Mutating an antibody Fv against glycine cleavage system H protein

The starting design is an antibody Fv that sits across strands and loops of glycine cleavage system H protein, with its light chain reaching the neighbouring helices. All structures and binding outcomes here are in silico predictions, not measurements.

Target: MEVKGYTFPDDLYYDKNHFWARVEGDTVVMGTTDLTQKMAGEITFVDVPEEDDEVNQGKPFGSIESGKWVGRVYAVVSGEVIEGNEDLEDEPELINEDCYGKGWICKIKPEELEEELGNLLKGDDYLAWVEEEIAKNEPK

Starting design: VH: QVQLVQSGAEVKKPGASVKVSCKASGYTSTKYYIHWVRQAPGQGLEWMGYILTYIGHTKYNEKFKGKATMTSDTSASTAYMELSSLRSDDTAVYYCARSDYDDYFLVYWGQGTTVTVSS VL: DIVMTQSPSTLSASVGDRVTITCKASQSFFISVAWYQQKPGKAPKLLISDASTLQSGVPSRFSGSGSGTEFTLTISSLQPDDFATYFCQQVGYVPFTFGQGTKLEIK

Co-folded model of the target and the binder:
């Protein structure tokens, strides 16, 4: 799927903090979107979440930086972090190169998966929302 | 319970350096940011940068790169900011402030350190 | 740099008044907004985070709102302790810019 030059795979869930979720069996993999990595510029630092960190849907639990941008990493679902992407410690720019693949941030074991997926957006519902958000912030 | 105590006031001549300390105490996580904020006499607040204390990761306001150097000593629960090549317009109150690991809002503030630069 | 423009610069009000301070950001994408109170000779105190989240120990007469580029701090019924200078701050783009401040004075 594509909106205003930004790519959003149609097999993912998205939150309103610009993070994606991929359900893989009983785990959720998350990362940030093409919108974020293009608007932030080159990512220079990710404080990779640690195993056993407990997270709550929609709450910040980590950080991500570019040259002049400093962002918070928000949990897409509640649960326990079971793995952080250690490759981002040395190569944070993997987020720019492949934000939906190699640029994944962490994996979460969800507590309330089916309920919390209902709070996320996907497909045309997400495209409508994100297009409106991009339009609000376009330079004039 | 969480407290930030800064070193005392300093009077310096142009060209000198000053190192301000910020000691944290209380029952807190080891993962937090110490930010530095300056306020010149009669002026507003100006963010200078931060340090993530447990790994020493820093971010500077470009205006203060080369002027300010932020460091931390985790064994002493103390952050430092050194200002070099002082000029009279570096006269200000310098605050340290703490934010949590994943949050950049300045919840706890030190009392401020007045640095006066005069000839 | 993100510019945070506060208005008004100075506000005169009486105890019991409802006051509103406005902060306009030069852009809104990927920023969060906080509000601080500062009294003479004292460090600033955080009142509101994330535009609207009231900090622990801050009286409920304080509230924050806003989205996009415009944010407000409201004091619903002004008390003597509220006469101070107020600053907004954006968090997101380095430097984490403060507004120029609003001095709230007793009338």
């Amino acid at each position: 799927m594509e909106v205003k030059g930004y790519t959003f795979p149609d097999d993912l869930y998205y939150d309103k903090n610009h993070f994606w979720a991929r359900v893989e069996g009983d785990t959720v993999v998350m990362g940030t979107t093409d919108l974020t990595q293009k608007m932030a510029g080159e990512i220079t630092f990710v404080d990779v979440p640690e195993e056993d960190d407990e997270v709550n849907q929609g709450k910040p639990f980590g950080s991500i930086e570019s040259g002049k941008w400093v962002g918070r990493v928000y949990a897409v679902v509640s649960g326990e972090v079971i793995e952080g992407n250690e490759d981002l410690e040395d190569e944070p720019e993997l987020i720019n190169e492949d934000c939906y693949g190699k640029g994944w941030i962490c994996k979460i074991k969800p507590e309330e998966l089916e309920e919390e997926l209902g709070n996320l957006l996907k497909g045309d519902d997400y495209l409508a929302w994100v297009e409106e958000e991009i339009a609000k912030n376009e330079p004039k | 319970q969480v407290q930030l105590v800064q070193s005392g006031a300093e009077v310096k001549k142009p060209g000198a350096s000053v190192k301000v300390s910020c000691k944290a105490s209380g029952y807190t996580s080891t993962k937090y940011y110490i930010h530095w904020v300056r306020q010149a006499p009669g002026q507003g607040l100006e963010w200078m940068g931060y340090i993530l204390t447990y790994i020493g990761h820093t971010k500077y306001n470009e205006k203060f790169k080369g002027k300010a150097t932020m460091t931390s000593d985790t064994s002493a629960s103390t952050a430092y900011m050194e200002l070099s090549s002082l000029r009279s317009d570096d006269t200000a109150v310098y605050y340290c402030a703490r934010s949590d690991y994943d949050d950049y809002f300045l919840v706890y503030w030190g009392q401020g350190t007045t640095v006066t630069v005069s000839s | 740099d993100i510019v945070m423009t506060q208005s008004p610069s100075t506000l005169s009000a009486s105890v019991g008044d409802r006051v509103t301070i406005t902060c306009k950001a030069s852009q809104s994408f990927f920023i969060s907004v906080a509000w601080y109170q500062q009294k003479p000779g004292k460090a600033p105190k955080l009142l509101i985070s994330d535009a609207s989240t009231l900090q622990s120990g801050v009286p409920s007469r304080f509230s924050g709102s806003g989205s996009g580029t415009e944010f407000t701090l409201t004091i619903s019924s002004l008390q003597p302790d509220d006469f101070a200078t107020y600053f907004c701050q954006q968090v997101g783009y380095v430097p984490f810019t403060f507004g120029q401040g609003t001095k709230l004075e007793i009338k």

Numbering is sequential along each chain. Heavy-chain Tyr50, His57 and Lys59 converge on target Glu65. Target Arg72 lies against heavy-chain Tyr104 and Phe105 and forms a salt bridge with light-chain Asp50. Light-chain Phe29 and Phe30 cover a patch around target Met39, while CDR-L3 pairs backbone to backbone with target Lys68 and Val70.

Candidate 1 combines heavy-chain D103E/Y104G with light-chain S32L. Asp103 grazes target Arg72, Tyr104 rests on target Val70 and Arg72, and Ser32 hydrogen-bonds to that arginine. The set is predicted to be neutral and is not kept. Glu103 and Leu32 only brush target Pro60 and Tyr74, respectively, and Gly104 makes no lasting contact. Gains elsewhere, including a salt bridge from heavy-chain Lys31 to target Asp53, may offset the lost ring.

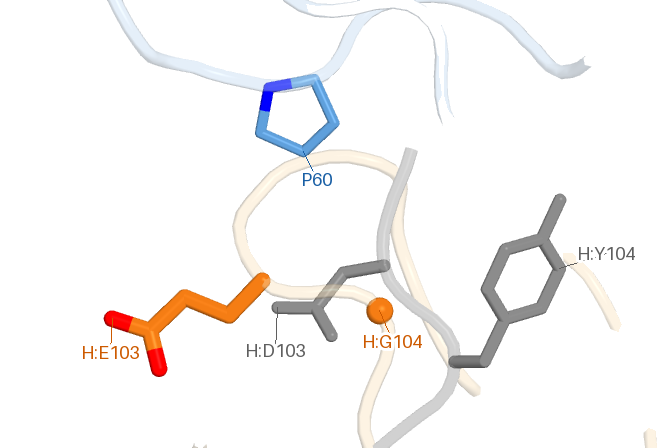
Heavy-chain D103E/Y104G near target Pro60, with the old binder overlaid on the new pose, old side chains gray, new ones orange and target residues blue. Throughout, dashed lines are the polar contacts of just the one model drawn; the description keeps to bonds found in a majority of the models.

Candidate 2 is heavy-chain K59V. The lysine forms a salt bridge with target Glu65 and hydrogen-bonds to the backbone of target Ser66 and Gly67. Predicted binding is about the same, and Lys59 stays. Valine scarcely reaches Glu65; perhaps heavy-chain Tyr50 and His57 satisfy that carboxylate well enough.

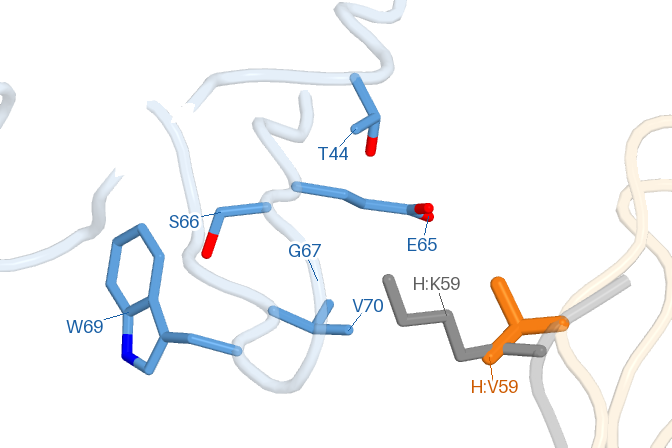
Heavy-chain K59V beside target Glu65, Ser66 and Gly67.

Candidate 3 carries light-chain F30N/G92W. Phe30 nestles among target His18, Thr36, Met39 and Trp69, and Gly92 shares a backbone hydrogen bond with target Val70. The predicted effect is neutral, so neither is retained. Asn30 loses contact, while Trp92 keeps the backbone bond and leans on target Trp69. One aromatic contact may be replacing another.

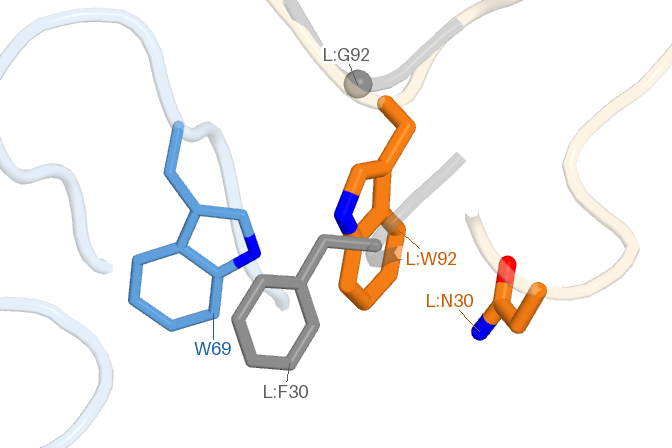
Light-chain F30N/G92W around target Trp69, with the old binder overlaid on the new pose.

Candidate 4, light-chain V94E, replaces a valine that lies against target Lys68 and bonds to its backbone. Predicted binding is weaker, and valine stays. Glutamate preserves both interactions, so its own contacts do not explain the result. Nearby shifts may contribute: heavy-chain Lys59 loses target Ser66 and light-chain Phe30 loses target His18, although salt bridges form elsewhere.

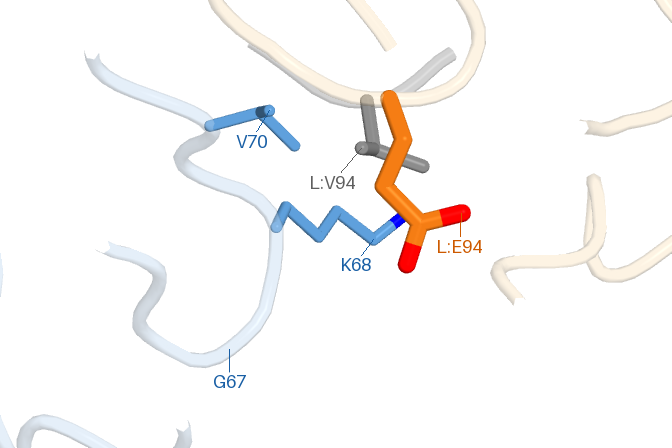
Light-chain V94E with target Gly67, Lys68 and Val70.

Candidate 5 is heavy-chain D102N, at a CDR-H3 aspartate resting on target Pro60. The mutation is predicted to be beneficial, and this becomes the working design. Asn102 hydrogen-bonds to the Pro60 backbone and also meets target Phe61, while neighbouring heavy-chain Asp103 gains a salt bridge to target Arg72. The likely reason is that an amide can donate a hydrogen bond to a backbone carbonyl, which a charged carboxylate cannot.

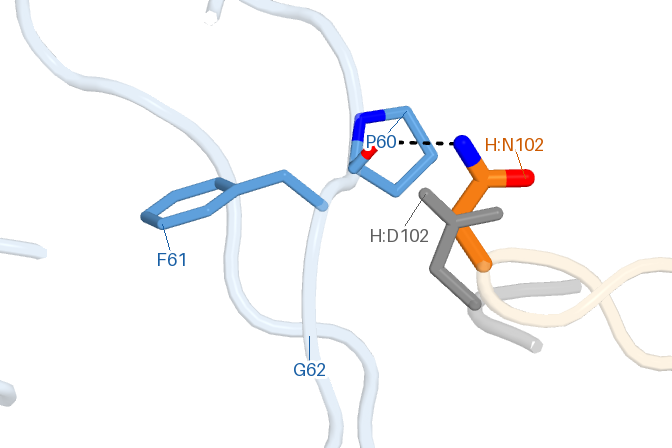
Heavy-chain D102N beside target Pro60, Phe61 and Gly62.

Candidate 6 pairs heavy-chain D103K with light-chain G92K. Asp103 holds its new salt bridge to target Arg72, and Gly92 its backbone bond to target Val70. Together they are predicted to be deleterious and are dropped. Lys92 keeps that bond and reaches target Trp69, but the salt bridge disappears, and heavy-chain Tyr104 and Phe105 come off Arg72. Repulsion between Lys103 and the arginine is plausible, though neither mutation is tested alone.

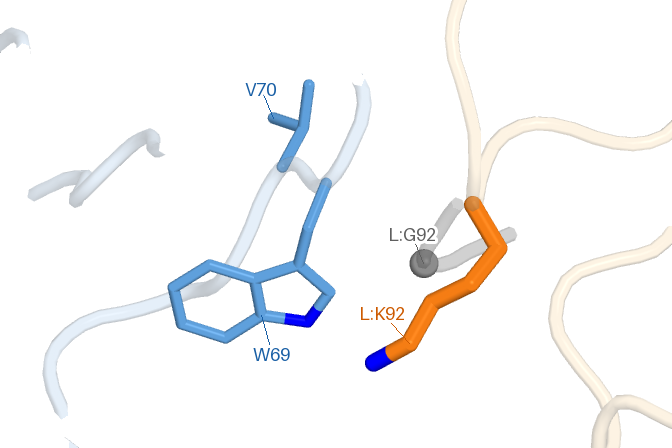
Light-chain G92K with target Trp69 and Val70.

Candidate 7 joins heavy-chain Y50H to light-chain D50W. The tyrosine hydrogen-bonds to target Glu65, and the aspartate pairs with target Arg72. Predicted binding is far weaker, leaving the working design unchanged. His50 has no steady partner, Trp50 only skims target Arg72 and Tyr74, and heavy-chain Asp103 also loses its salt bridge. Disturbing two polar sites at once probably accounts for the large drop.

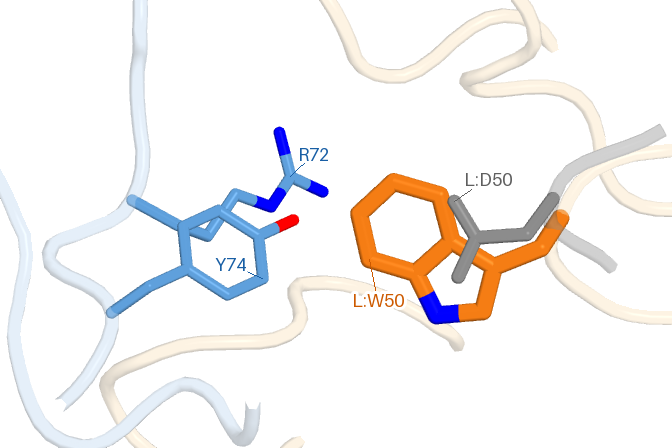
Light-chain D50W near target Arg72 and Tyr74.

Candidate 8 is light-chain S28N, where serine hydrogen-bonds to target Asn137 on a helix. The prediction is neutral, and serine remains. Asn28 makes only glancing contact with target Lys136 and Asn137, suggesting that the original bond contributes little.

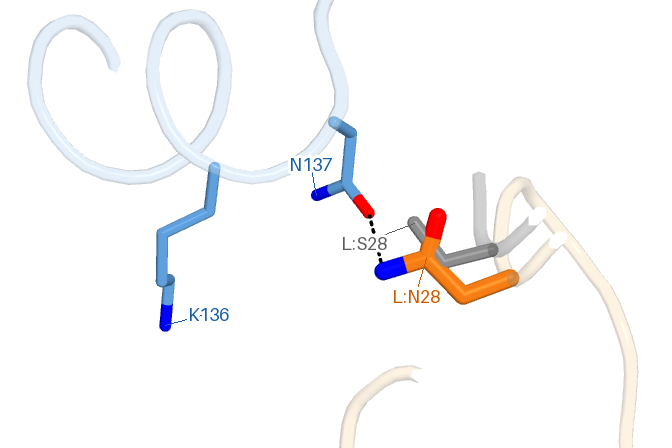
Light-chain S28N beside target Lys136 and Asn137.

Candidate 9 combines heavy-chain Y54K with light-chain D50L. In the working design, Tyr54 hydrogen-bonds to target Asp47 and Asp50 pairs with target Arg72. The combination is predicted to be deleterious and is set aside. Neither new side chain holds a contact, and heavy-chain Asn102 and Asp103 lose their bonds to target Pro60 and Arg72. Removing the acid opposite Arg72 is again a likely cause, but Lys54 may share responsibility.

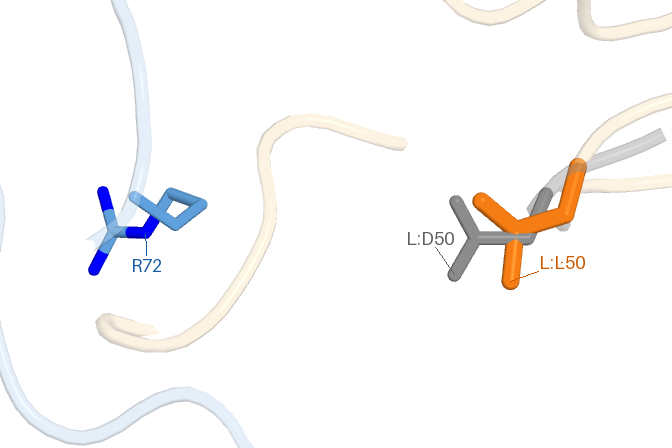
Light-chain D50L with target Arg72.

Candidate 10, heavy-chain Y101H, changes a tyrosine that hydrogen-bonds to target Asp47 and lies against target Gly62. Predicted binding hardly moves, so tyrosine stays. His101 bonds instead to the backbone of target Phe61, apparently an even exchange.

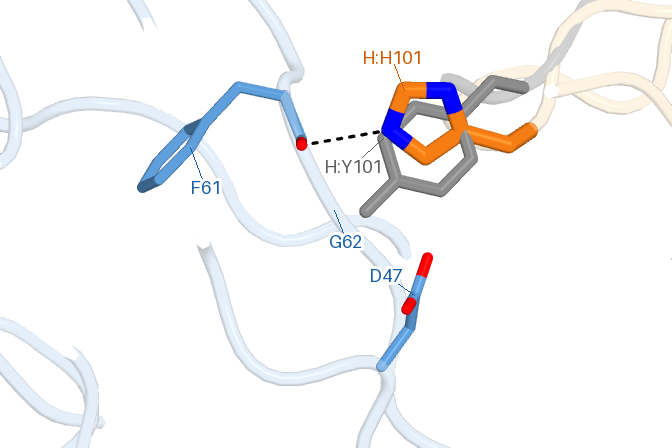
Heavy-chain Y101H among target Asp47, Phe61 and Gly62.

Candidate 11 is heavy-chain Y54L, at the other tyrosine bonded to target Asp47. It is predicted to be neutral and is not adopted. Leucine finds no partner and heavy-chain Ile55 leaves target Phe45, but heavy-chain Lys31 forms a salt bridge with Asp47, which may compensate.

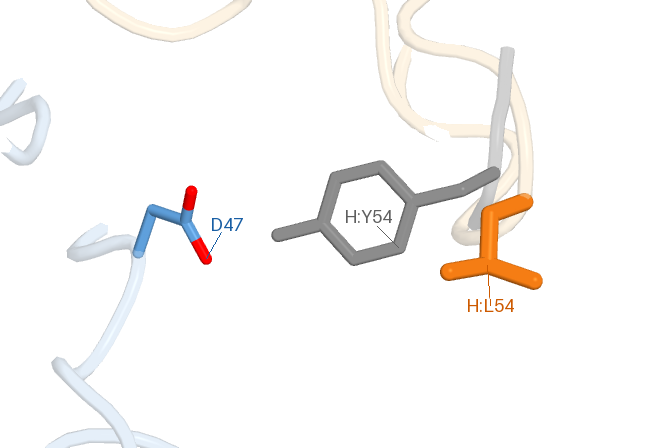
Heavy-chain Y54L near target Asp47.

Candidate 12 makes light-chain F30L, replacing the ring that touches target His18, Thr36, Met39 and Trp69. Predicted binding is similar, and Phe30 is retained. Leucine still meets Thr36 and Trp69, and its backbone hydrogen-bonds to the latter. A smaller hydrophobic residue seems sufficient here.

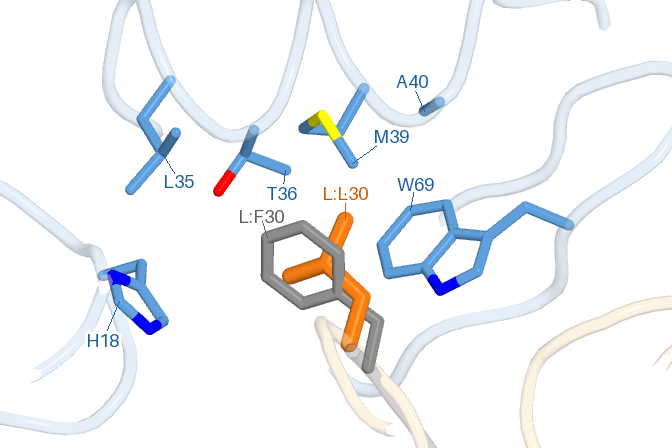
Light-chain F30L among target His18, Thr36, Met39 and Trp69.

Candidate 13 is heavy-chain K31N, at a CDR-H1 lysine that just reaches target Glu50. The mutation is predicted to be neutral and is left out. Asn31 has no stable contact, and there was probably little to lose.

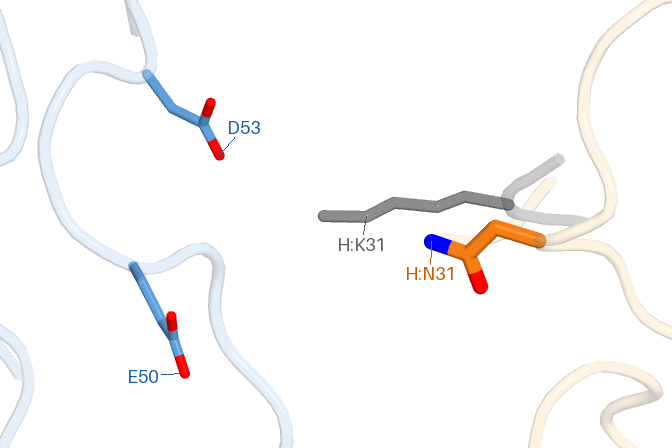
Heavy-chain K31N with target Glu50 and Asp53.

Candidate 14 pairs heavy-chain Y54R with light-chain Y93W. Tyr54 bonds to target Asp47, and Tyr93 rests on target Trp69. Predicted binding is stronger, and both mutations join the working design. Arg54 forms a salt bridge with target Glu50, while Trp93 spans target Lys68 and Trp69. A long cation plausibly suits the acidic loop, and a broader ring can cover more surface, but their contributions cannot be separated.

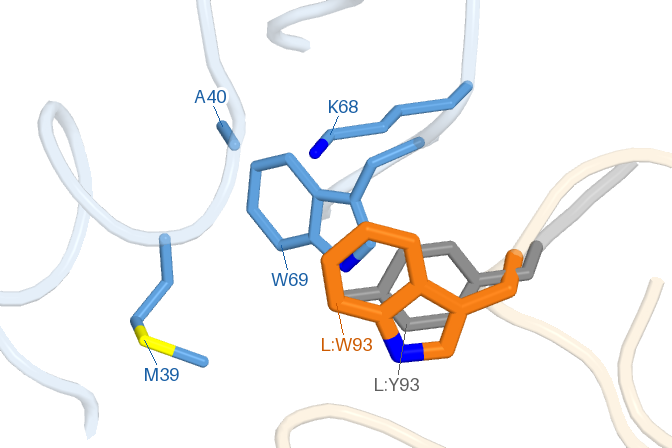
Light-chain Y93W with target Met39, Ala40, Lys68 and Trp69.

Candidate 15 combines heavy-chain Y33H/Y104F with light-chain A51V. Tyr33 grazes target Ser63, Tyr104 lies on target Val70 and Arg72, and Ala51 has no steady contact. The set is predicted to be beneficial and is carried forward. Phe104 adds target Ser63 to its neighbours, while His33 and Val51 hold no target contact. Heavy-chain Arg54 switches from target Glu50 to Asp47, and light-chain Ser32 loses its bond to target Arg72. Shedding the hydroxyl may let the Phe104 ring settle more closely, though the other mutations could act by reshaping the loops.

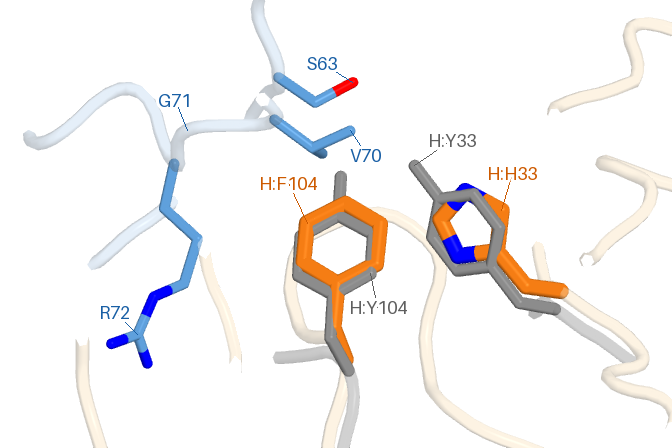
Heavy-chain Y33H/Y104F near target Ser63, Val70, Gly71 and Arg72.

Candidate 16 is heavy-chain V107D, at a CDR-H3 position with no regular target partner. Predicted binding is essentially unchanged, and valine stays. Aspartate makes no lasting contact either, so its charge presumably lies too far away to matter.

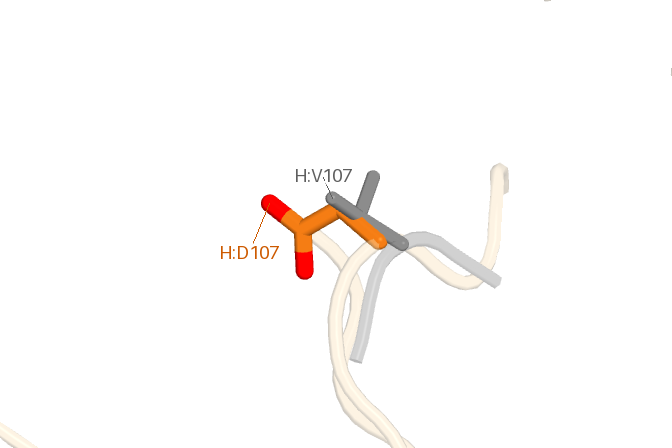
Heavy-chain V107D, with no target residue close enough to draw.

The best design overall is candidate 15, carrying heavy-chain Y33H/Y54R/D102N/Y104F and light-chain A51V/Y93W. Its predicted binding is far stronger than that of the starting design, and its interface is modelled with confidence.

Final design: VH: QVQLVQSGAEVKKPGASVKVSCKASGYTSTKYHIHWVRQAPGQGLEWMGYILTRIGHTKYNEKFKGKATMTSDTSASTAYMELSSLRSDDTAVYYCARSDYNDFFLVYWGQGTTVTVSS VL: DIVMTQSPSTLSASVGDRVTITCKASQSFFISVAWYQQKPGKAPKLLISDVSTLQSGVPSRFSGSGSGTEFTLTISSLQPDDFATYFCQQVGWVPFTFGQGTKLEIK

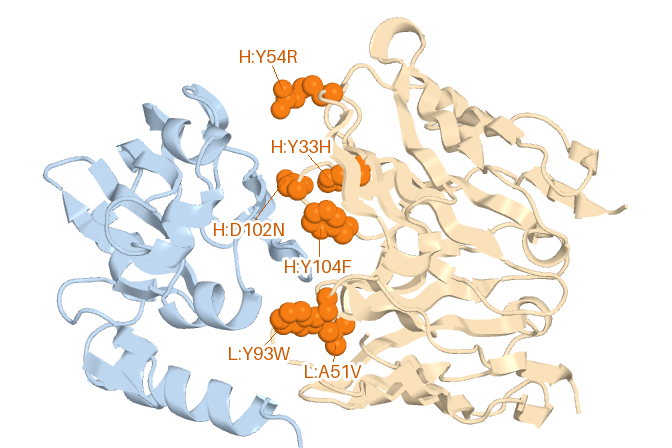
The final complex, with the target pale blue, the binder pale orange and side chains that differ from the start as orange spheres.

The predictions favor surrounding target Arg72 with acids at light-chain 50 and heavy-chain 103 and with aromatic rings at heavy-chain 104 and 105, although the ring at 104 is lost without net cost in one combination. They prefer an amide to an acid at heavy-chain 102, facing the target Pro60 backbone, the only gain traced to a single mutation. Arginine at heavy-chain 54 near target Asp47 and Glu50, phenylalanine at heavy-chain 104, and tryptophan at light-chain 93 over target Lys68 and Trp69 are favored as parts of combinations.

The favored interface also keeps hydrogen-bond donors at heavy-chain 50 and 57 for target Glu65, hydrophobic residues at light-chain 29 and 30 against the helices, and backbone pairing through light-chain 92 and 94. Heavy-chain 31, 59, 101 and 107 and light-chain 28 tolerate the substitutions tried. The predictions argue against glutamate at light-chain 94 and against removing either acid beside target Arg72: every candidate that removes one, always alongside another mutation, has weaker predicted binding.